# Side-chain replacements in a nanobody against DinB

This site on the bacterial damage-inducible protein DinB poses a problem of mixed chemistry. Its loops and helices present aromatic rings and prolines alongside charged side chains and exposed backbone. A binder has to cover the nonpolar surfaces while leaving the polar groups either a partner or access to water.

Target sequence: MSGRTLFSRMARNNAWANATLLGAVCQLPQAAFDAPRTGFFPSLRLTLGHVWLVDLFYLDALERGGRGRAIFSEETEPETAHALRDLQAAADARLVAYCDRGVPPDATVSVDWRGGPATETVEDVLLHLFQHQVHHRGQAHAMLSGTAVPPPPLDEFFPAFGRAPTAEEYLR

Starting nanobody (VHH) sequence: QLQLVESGGGLVQAGGSMRLSCAASRNIKLYILGWHRQAPGKQRELVAKIAKTTAIYADSVKGRFTISRDNTKNTVYLQMNSLKVEDTAVYYCAAMDMIIPETYWGQGTQVTVSS

Here is the predicted structure of the unmutated complex.
Amino acid sequence: MSGRTLFSRMARNNAWANATLLGAVCQLPQAAFDAPRTGFFPSLRLTLGHVWLVDLFYLDALERGGRGRAIFSEETEPETAHALRDLQAAADARLVAYCDRGVPPDATVSVDWRGGPATETVEDVLLHLFQHQVHHRGQAHAMLSGTAVPPPPLDEFFPAFGRAPTAEEYLR
Amino acid sequence: QLQLVESGGGLVQAGGSMRLSCAASRNIKLYILGWHRQAPGKQRELVAKIAKTTAIYADSVKGRFTISRDNTKNTVYLQMNSLKVEDTAVYYCAAMDMIIPETYWGQGTQVTVSS
């Protein structure tokens, strides 16, 4: 991680955390993935599907793709945890590639918010994306406690002490 | 900016049924929709919540109440069966934007269950 920007490091952490969480979620039977559960979104599928859709929205804005809010009409969360894992991994790889380009944090993009487009800094969009990811990963992690699959640790990435062996691939 | 208007409330005998409706001023597809209620002197409490087709309910109403939505009519419903006097409250429709966290509330409709 030496010599990488903070955003490049955060994007790699994000990719690792999603792969780790969705790896656990993929062990669930379909019924458990779909089951109604207490939470902001009422199932694992809807919670993690929401995260993926919002990531597509932010990536589109960062990449100046012009789709904006149409993403929410055109895309829907996949049916299976395995499909969602693959789609999330692809979005996470796009985010790593974007962050590795070194776009200045004070550069601006237009974000197609529900109340109308607004100019945002790249820095604020990235910070919000990471915050949003952690927020909903925490909700999904808590939901796993109600299943036969134990929630995996999601915070053993940056410090060398106690680092998950699977994190090493993302740190290179 | 989203407006919600409840209807269908009124007086009903214990054991009876009632259906509440909530009309939204625009498309509700991307909202989490819910019903809350507030009895006199009590705090507002969640009754039911639905995102897409997945619904959750307060323990006090499970098996008696059903939340549903019709996205083509921009309407959310609460079917209330086997009503009890303790269900007496003002019922509020709520919509929460999934993208920009903001909750919109209706003005409420009174439900009174008489013994």

Every structure and outcome here comes from computational prediction, with nothing measured. Numbering runs sequentially along each chain and follows no antibody scheme. Each mutant is made from, and compared with, the best design so far, called the parent sequence.

In the starting model, all three of the nanobody's binding loops meet the target. CDR1 lies against target F40, F41 and F72. CDR2 meets the target loop around P36 and P42, and its K52 forms a salt bridge with target E77. CDR3 reaches from target F40 and F41 to F72, W113 and R114.

## Around target G39, F40 and F41

The M96D mutant is predicted to associate with the target far less readily than the parent sequence. Binder M96, in CDR3, rests against the ring of target F40. Aspartate is shorter and charged, so it may cover that ring poorly, but the mutant has no reliable pose in which to check this.

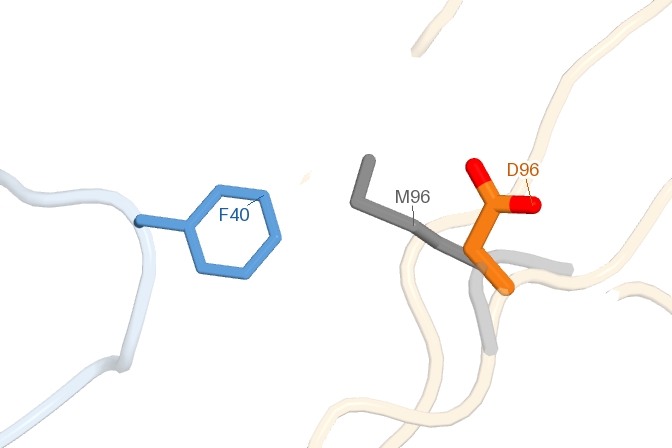
Binder replacement M96D beside target F40, with the old side chain in gray, the new one in orange and target residues in blue. Each close-up shows one of several predicted models, with close polar atoms joined by dashes; the text follows the consensus of the predictions, so the two can differ.

Assuming the binder acquires K49L in CDR2, the complex is expected to be far less stable. Binder K49 donates a hydrogen bond to the backbone of target G39, which a leucine side chain cannot do. Losing that bond is a plausible cause, although the mutant's placement is uncertain.

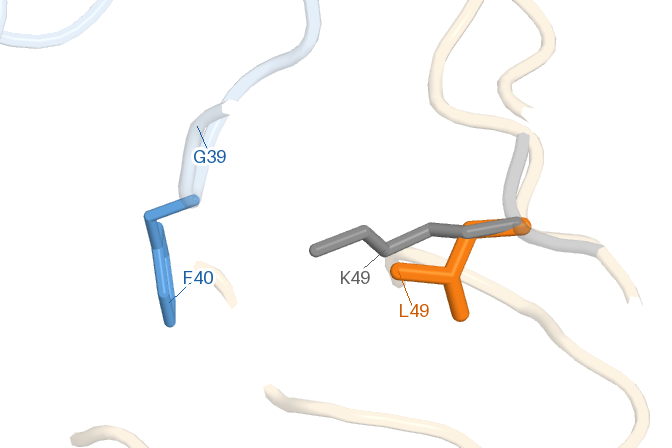
K49L laid onto the parent's pose, with target G39 and F40.

After M96E, the binder shows a large predicted loss in affinity relative to the parent sequence. Glutamate is closer to methionine in length, but still brings a charge toward target F40. No dependable pose emerges, so it is only an inference that this particular parent relies on the nonpolar contact.

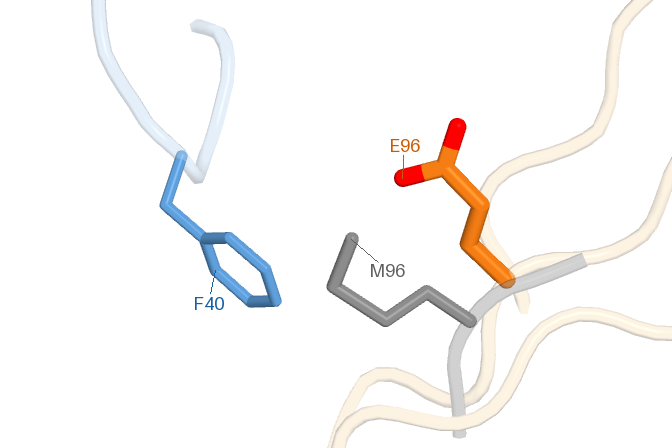
M96E beside target F40.

The M98Q mutant, also in CDR3, is modelled as associating much less readily than its parent. Binder M98 lies against target F41. Glutamine has a similar reach but ends in a polar amide, which may suit the ring less well than a thioether does. Its own contacts cannot be assigned with confidence.

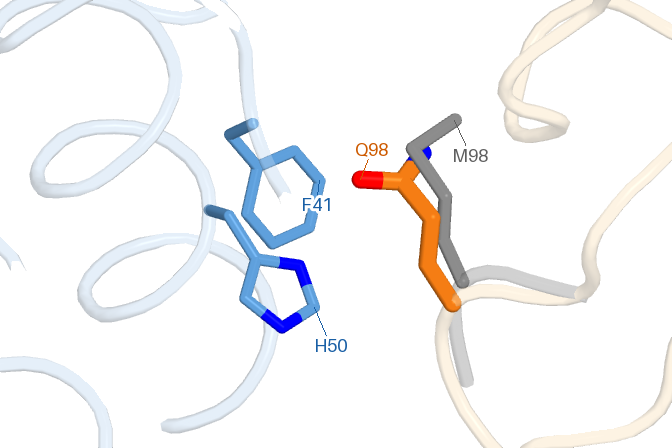
M98Q with target F41 and H50.

## CDR2 and the target prolines

With A55K, the computed complex is far less stable. Binder A55 only grazes target P36, so there is little direct contact to lose. A long, charged side chain may be hard to accommodate in this loop, but without a trustworthy pose the cause remains open.

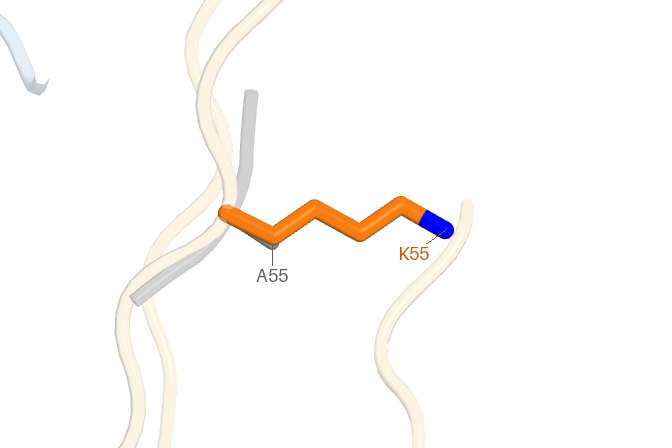
A55K laid onto the parent's pose, with no target residue near enough to draw.

A55R brings a large loss in predicted affinity. Arginine, like lysine, puts length and positive charge where alanine just brushes target P36, and the binding geometry is again unresolved. The two mutants do not distinguish an effect of size from one of charge or loop shape.

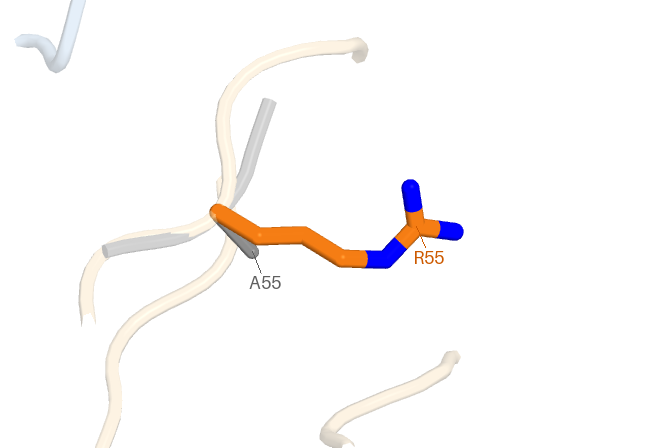
A55R superimposed on the parent's pose, with no target residue within drawing distance.

The T54M mutant is expected to associate far less readily than the parent sequence. Binder T54 sits against target P36 and P42. A compact threonine may fit beside these rigid rings where the longer methionine cannot, though the model gives the mutant no firm position.

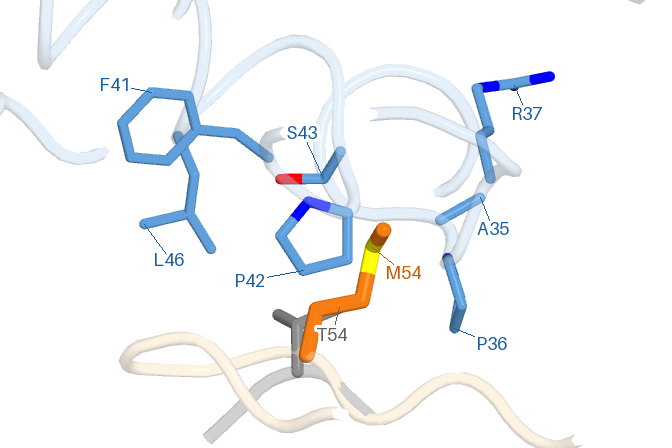
T54M laid onto the parent's pose, with target residues including P36, P42 and L46.

## CDR3 at target W113 and R114

If the binder acquires D97E, the complex is predicted to be about as stable as before. Binder D97 both packs against target R114 and forms a salt bridge with it. Glutamate keeps the bridge without the packing, which suggests that charge matters more here than exact length. The starting design remains the parent.

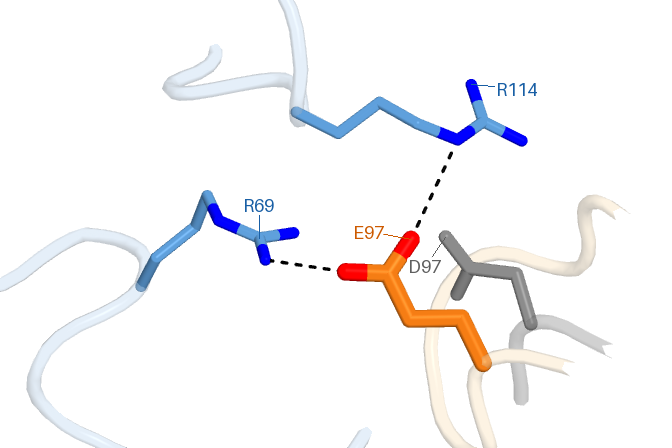
D97E with target R69 and R114.

After I100F, the binder shows a large predicted gain in affinity over the parent sequence. Binder I100 touches target W113 and R114, and phenylalanine keeps both while also reaching target F57 and R69. Its broad, flat ring probably suits this group of aromatic and arginine side chains. Elsewhere, binder L30 stops packing against target F72, as does binder D97 against target R114. I100F is carried forward.

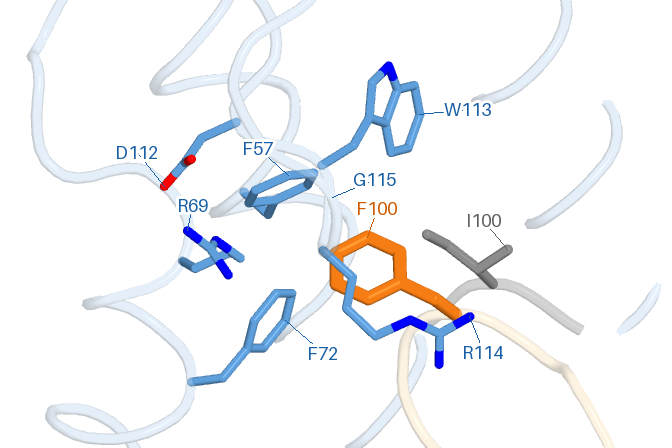
I100F among target residues including F57, R69, W113 and R114.

## The target loop from P36 to P42

The I32V mutant, in CDR1, is predicted to associate less readily than the new parent sequence. Binder I32 spans target F40 and F41, whereas valine, one carbon smaller, touches only F41. The lost contact with F40 is the likely cost.

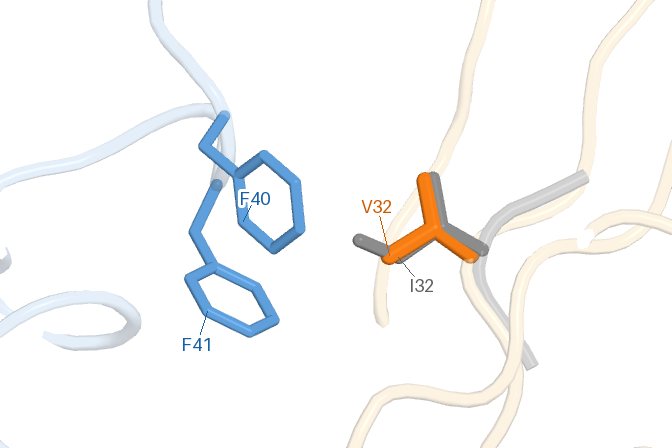
I32V beside target F40 and F41.

Assuming the binder takes I32W instead, the modelled complex is far less stable. Tryptophan is much bulkier than the isoleucine that fits against target F40 and F41, and it yields no reliable pose. Taken with valine, this suggests a space suited to a side chain of about isoleucine's size.

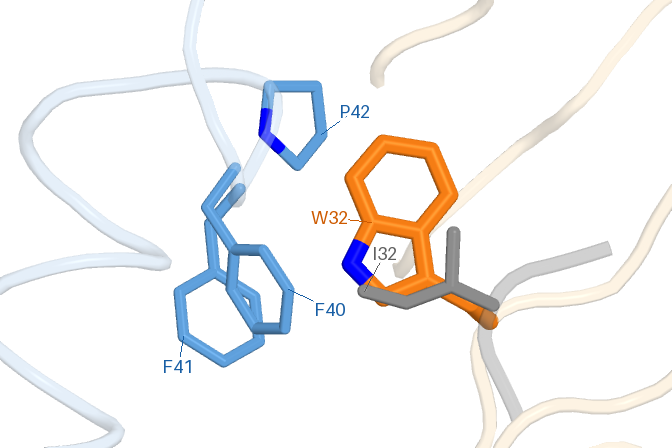
I32W with target F40, F41 and P42.

Following M98E, computed affinity falls far below that of the parent sequence. In this parent, binder M98 packs against target F41 and also makes a backbone hydrogen bond with target H50. Burying a carboxylate against the F41 ring would probably be costly, although the mutant's contacts are undetermined.

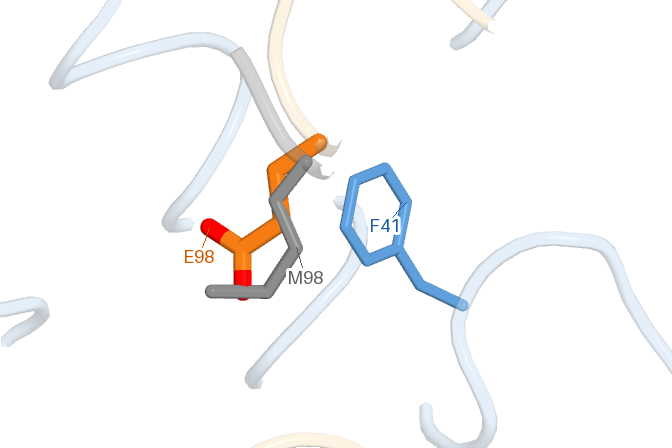
M98E beside target F41.

The T54Y mutant is predicted to associate much less readily than its parent. A large ring replaces the threonine lying against target P36 and P42, and the binder cannot be confidently placed. As with methionine, crowding is a reasonable inference.

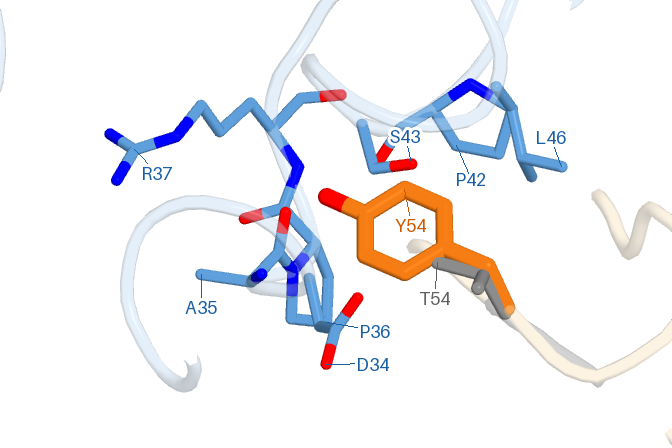
T54Y laid onto the parent's pose, with target residues including D34, P36, P42 and L46.

When the parent carrying F100 acquires M96E, the complex is expected to be about as stable as before. Glutamate packs against target F40 as methionine does, presumably through its methylene groups. The same replacement is very costly in the starting design, so the wider contacts of binder F100 may make position 96 more tolerant. M96E is not carried forward.

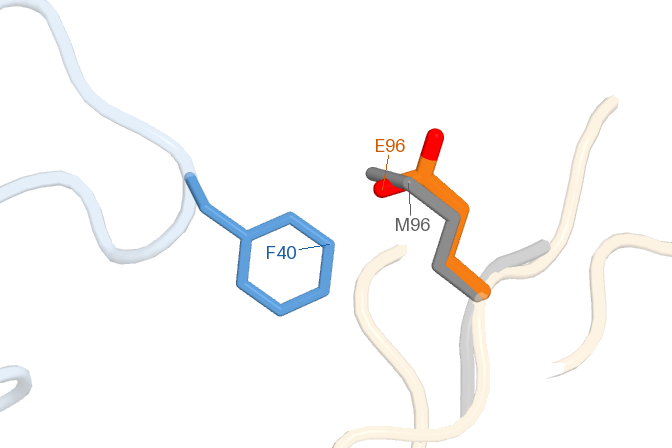
M96E in the binder carrying F100, beside target F40.

## CDR3 against the target's aromatic rings

After F100Y, the binder shows a predicted loss in affinity relative to the parent sequence. Tyrosine stays against target W113 and R114 and adds a hydrogen bond to the R114 backbone, but gives up packing with target F57 and R69. The new bond apparently does not repay the lost contact.

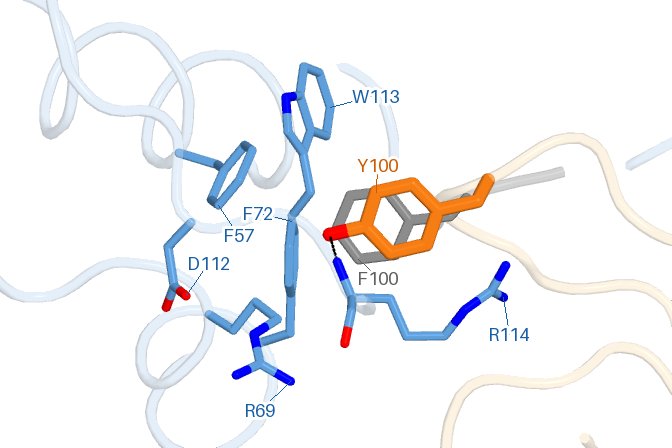
F100Y among target residues including F57, R69, W113 and R114.

The M98L mutant is computed to associate far less readily than its parent. Leucine still touches target F41, and binder L30 regains contact with target F72, but the backbone hydrogen bond with target H50 disappears. Since glutamine and glutamate also fare badly, the position seems to need a side chain that is both nonpolar and unbranched.

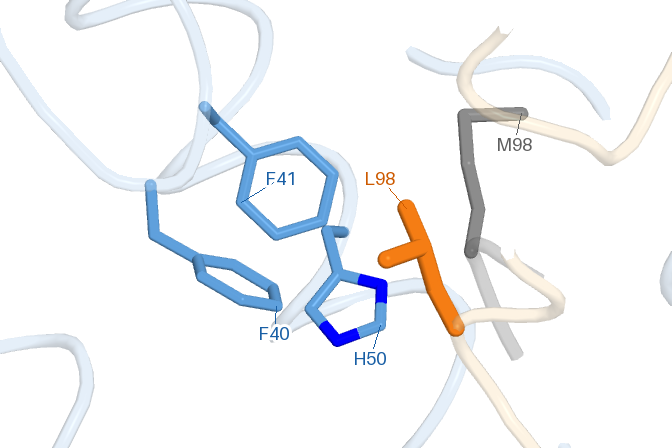
M98L with target F40, F41 and H50.

## Target P36, R37 and the helical surface

Assuming the binder acquires I56L in CDR2, the predicted complex is more stable. In the current parent, binder I56 rests on target P36, and leucine extends that contact to target R37. Moving the branch point one carbon outward probably lets the same nonpolar bulk follow more of the target loop. I56L joins I100F in the parent sequence.

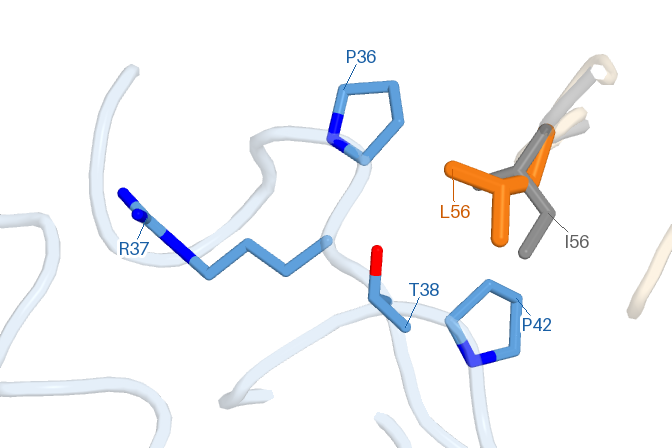
I56L with target P36, R37, T38 and P42.

After I99Y in CDR3, the binder shows a gain in predicted affinity over that parent. Binder I99 contacts only target F72, while tyrosine also lies against H50, L53 and V54 on a target helix. Neighboring binder F100 gains contact with target F72 as well. The larger ring appears to cover surface that isoleucine cannot reach, and I99Y is kept.

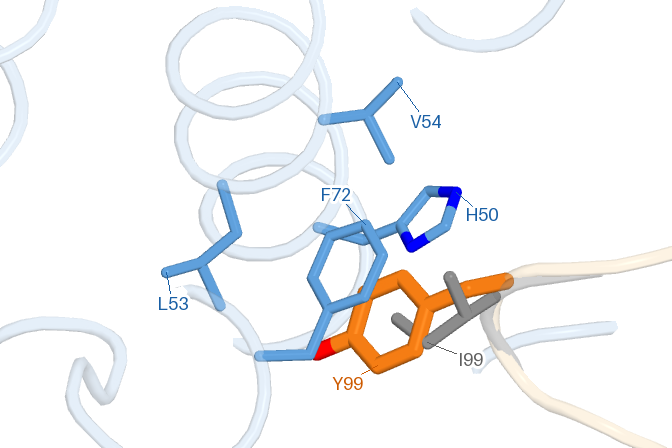
I99Y with target H50, L53, V54 and F72.

## The whole interface

The best design overall carries I56L, I99Y and I100F, and is predicted to bind far better than the starting sequence.

Final sequence: QLQLVESGGGLVQAGGSMRLSCAASRNIKLYILGWHRQAPGKQRELVAKIAKTTALYADSVKGRFTISRDNTKNTVYLQMNSLKVEDTAVYYCAAMDMYFPETYWGQGTQVTVSS

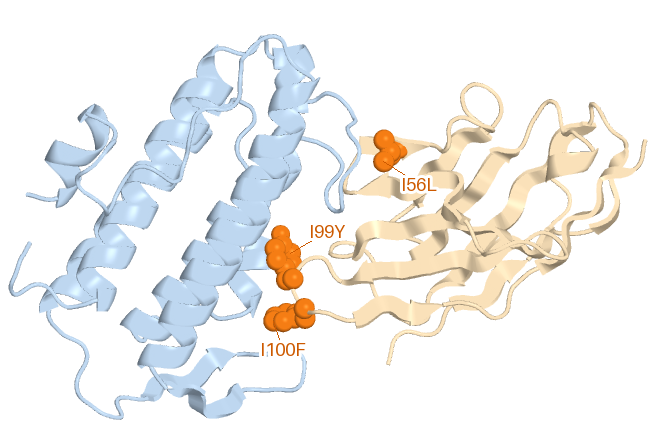
The whole final complex, with the target in pale blue, the binder in pale orange and the side chains of L56, Y99 and F100 as orange spheres.

The predictions favor adjacent aromatic rings in CDR3: tyrosine at binder 99 against target H50, L53, V54 and F72, and phenylalanine at binder 100 against target F57, R69, F72, W113 and R114. Along the target's P36 to P42 loop, they favor closely fitted side chains, with isoleucine at binder 32, compact threonine at 54, leucine at 56 and flexible methionine at 98. Binder M96 covers target F40, and glutamate matches it only in the parent carrying F100.

Polar contacts surround this packing in the final model. Binder K49 hydrogen bonds to the backbone of target G39 and F40, and binder D97 pairs with target R114, a role that either acidic residue appears to fill. Binder K52 engages target T76 and E77, and binder E102 and Y104 also meet R114, though no mutant tests these positions.

The predictions disfavor long or bulky side chains at binder 54, long basic ones at 55, and loss of the hydrogen bond donor at 49. They also weigh against shrinking or greatly enlarging residue 32, placing a polar or branched side chain at 98, and adding a hydroxyl to the ring at 100.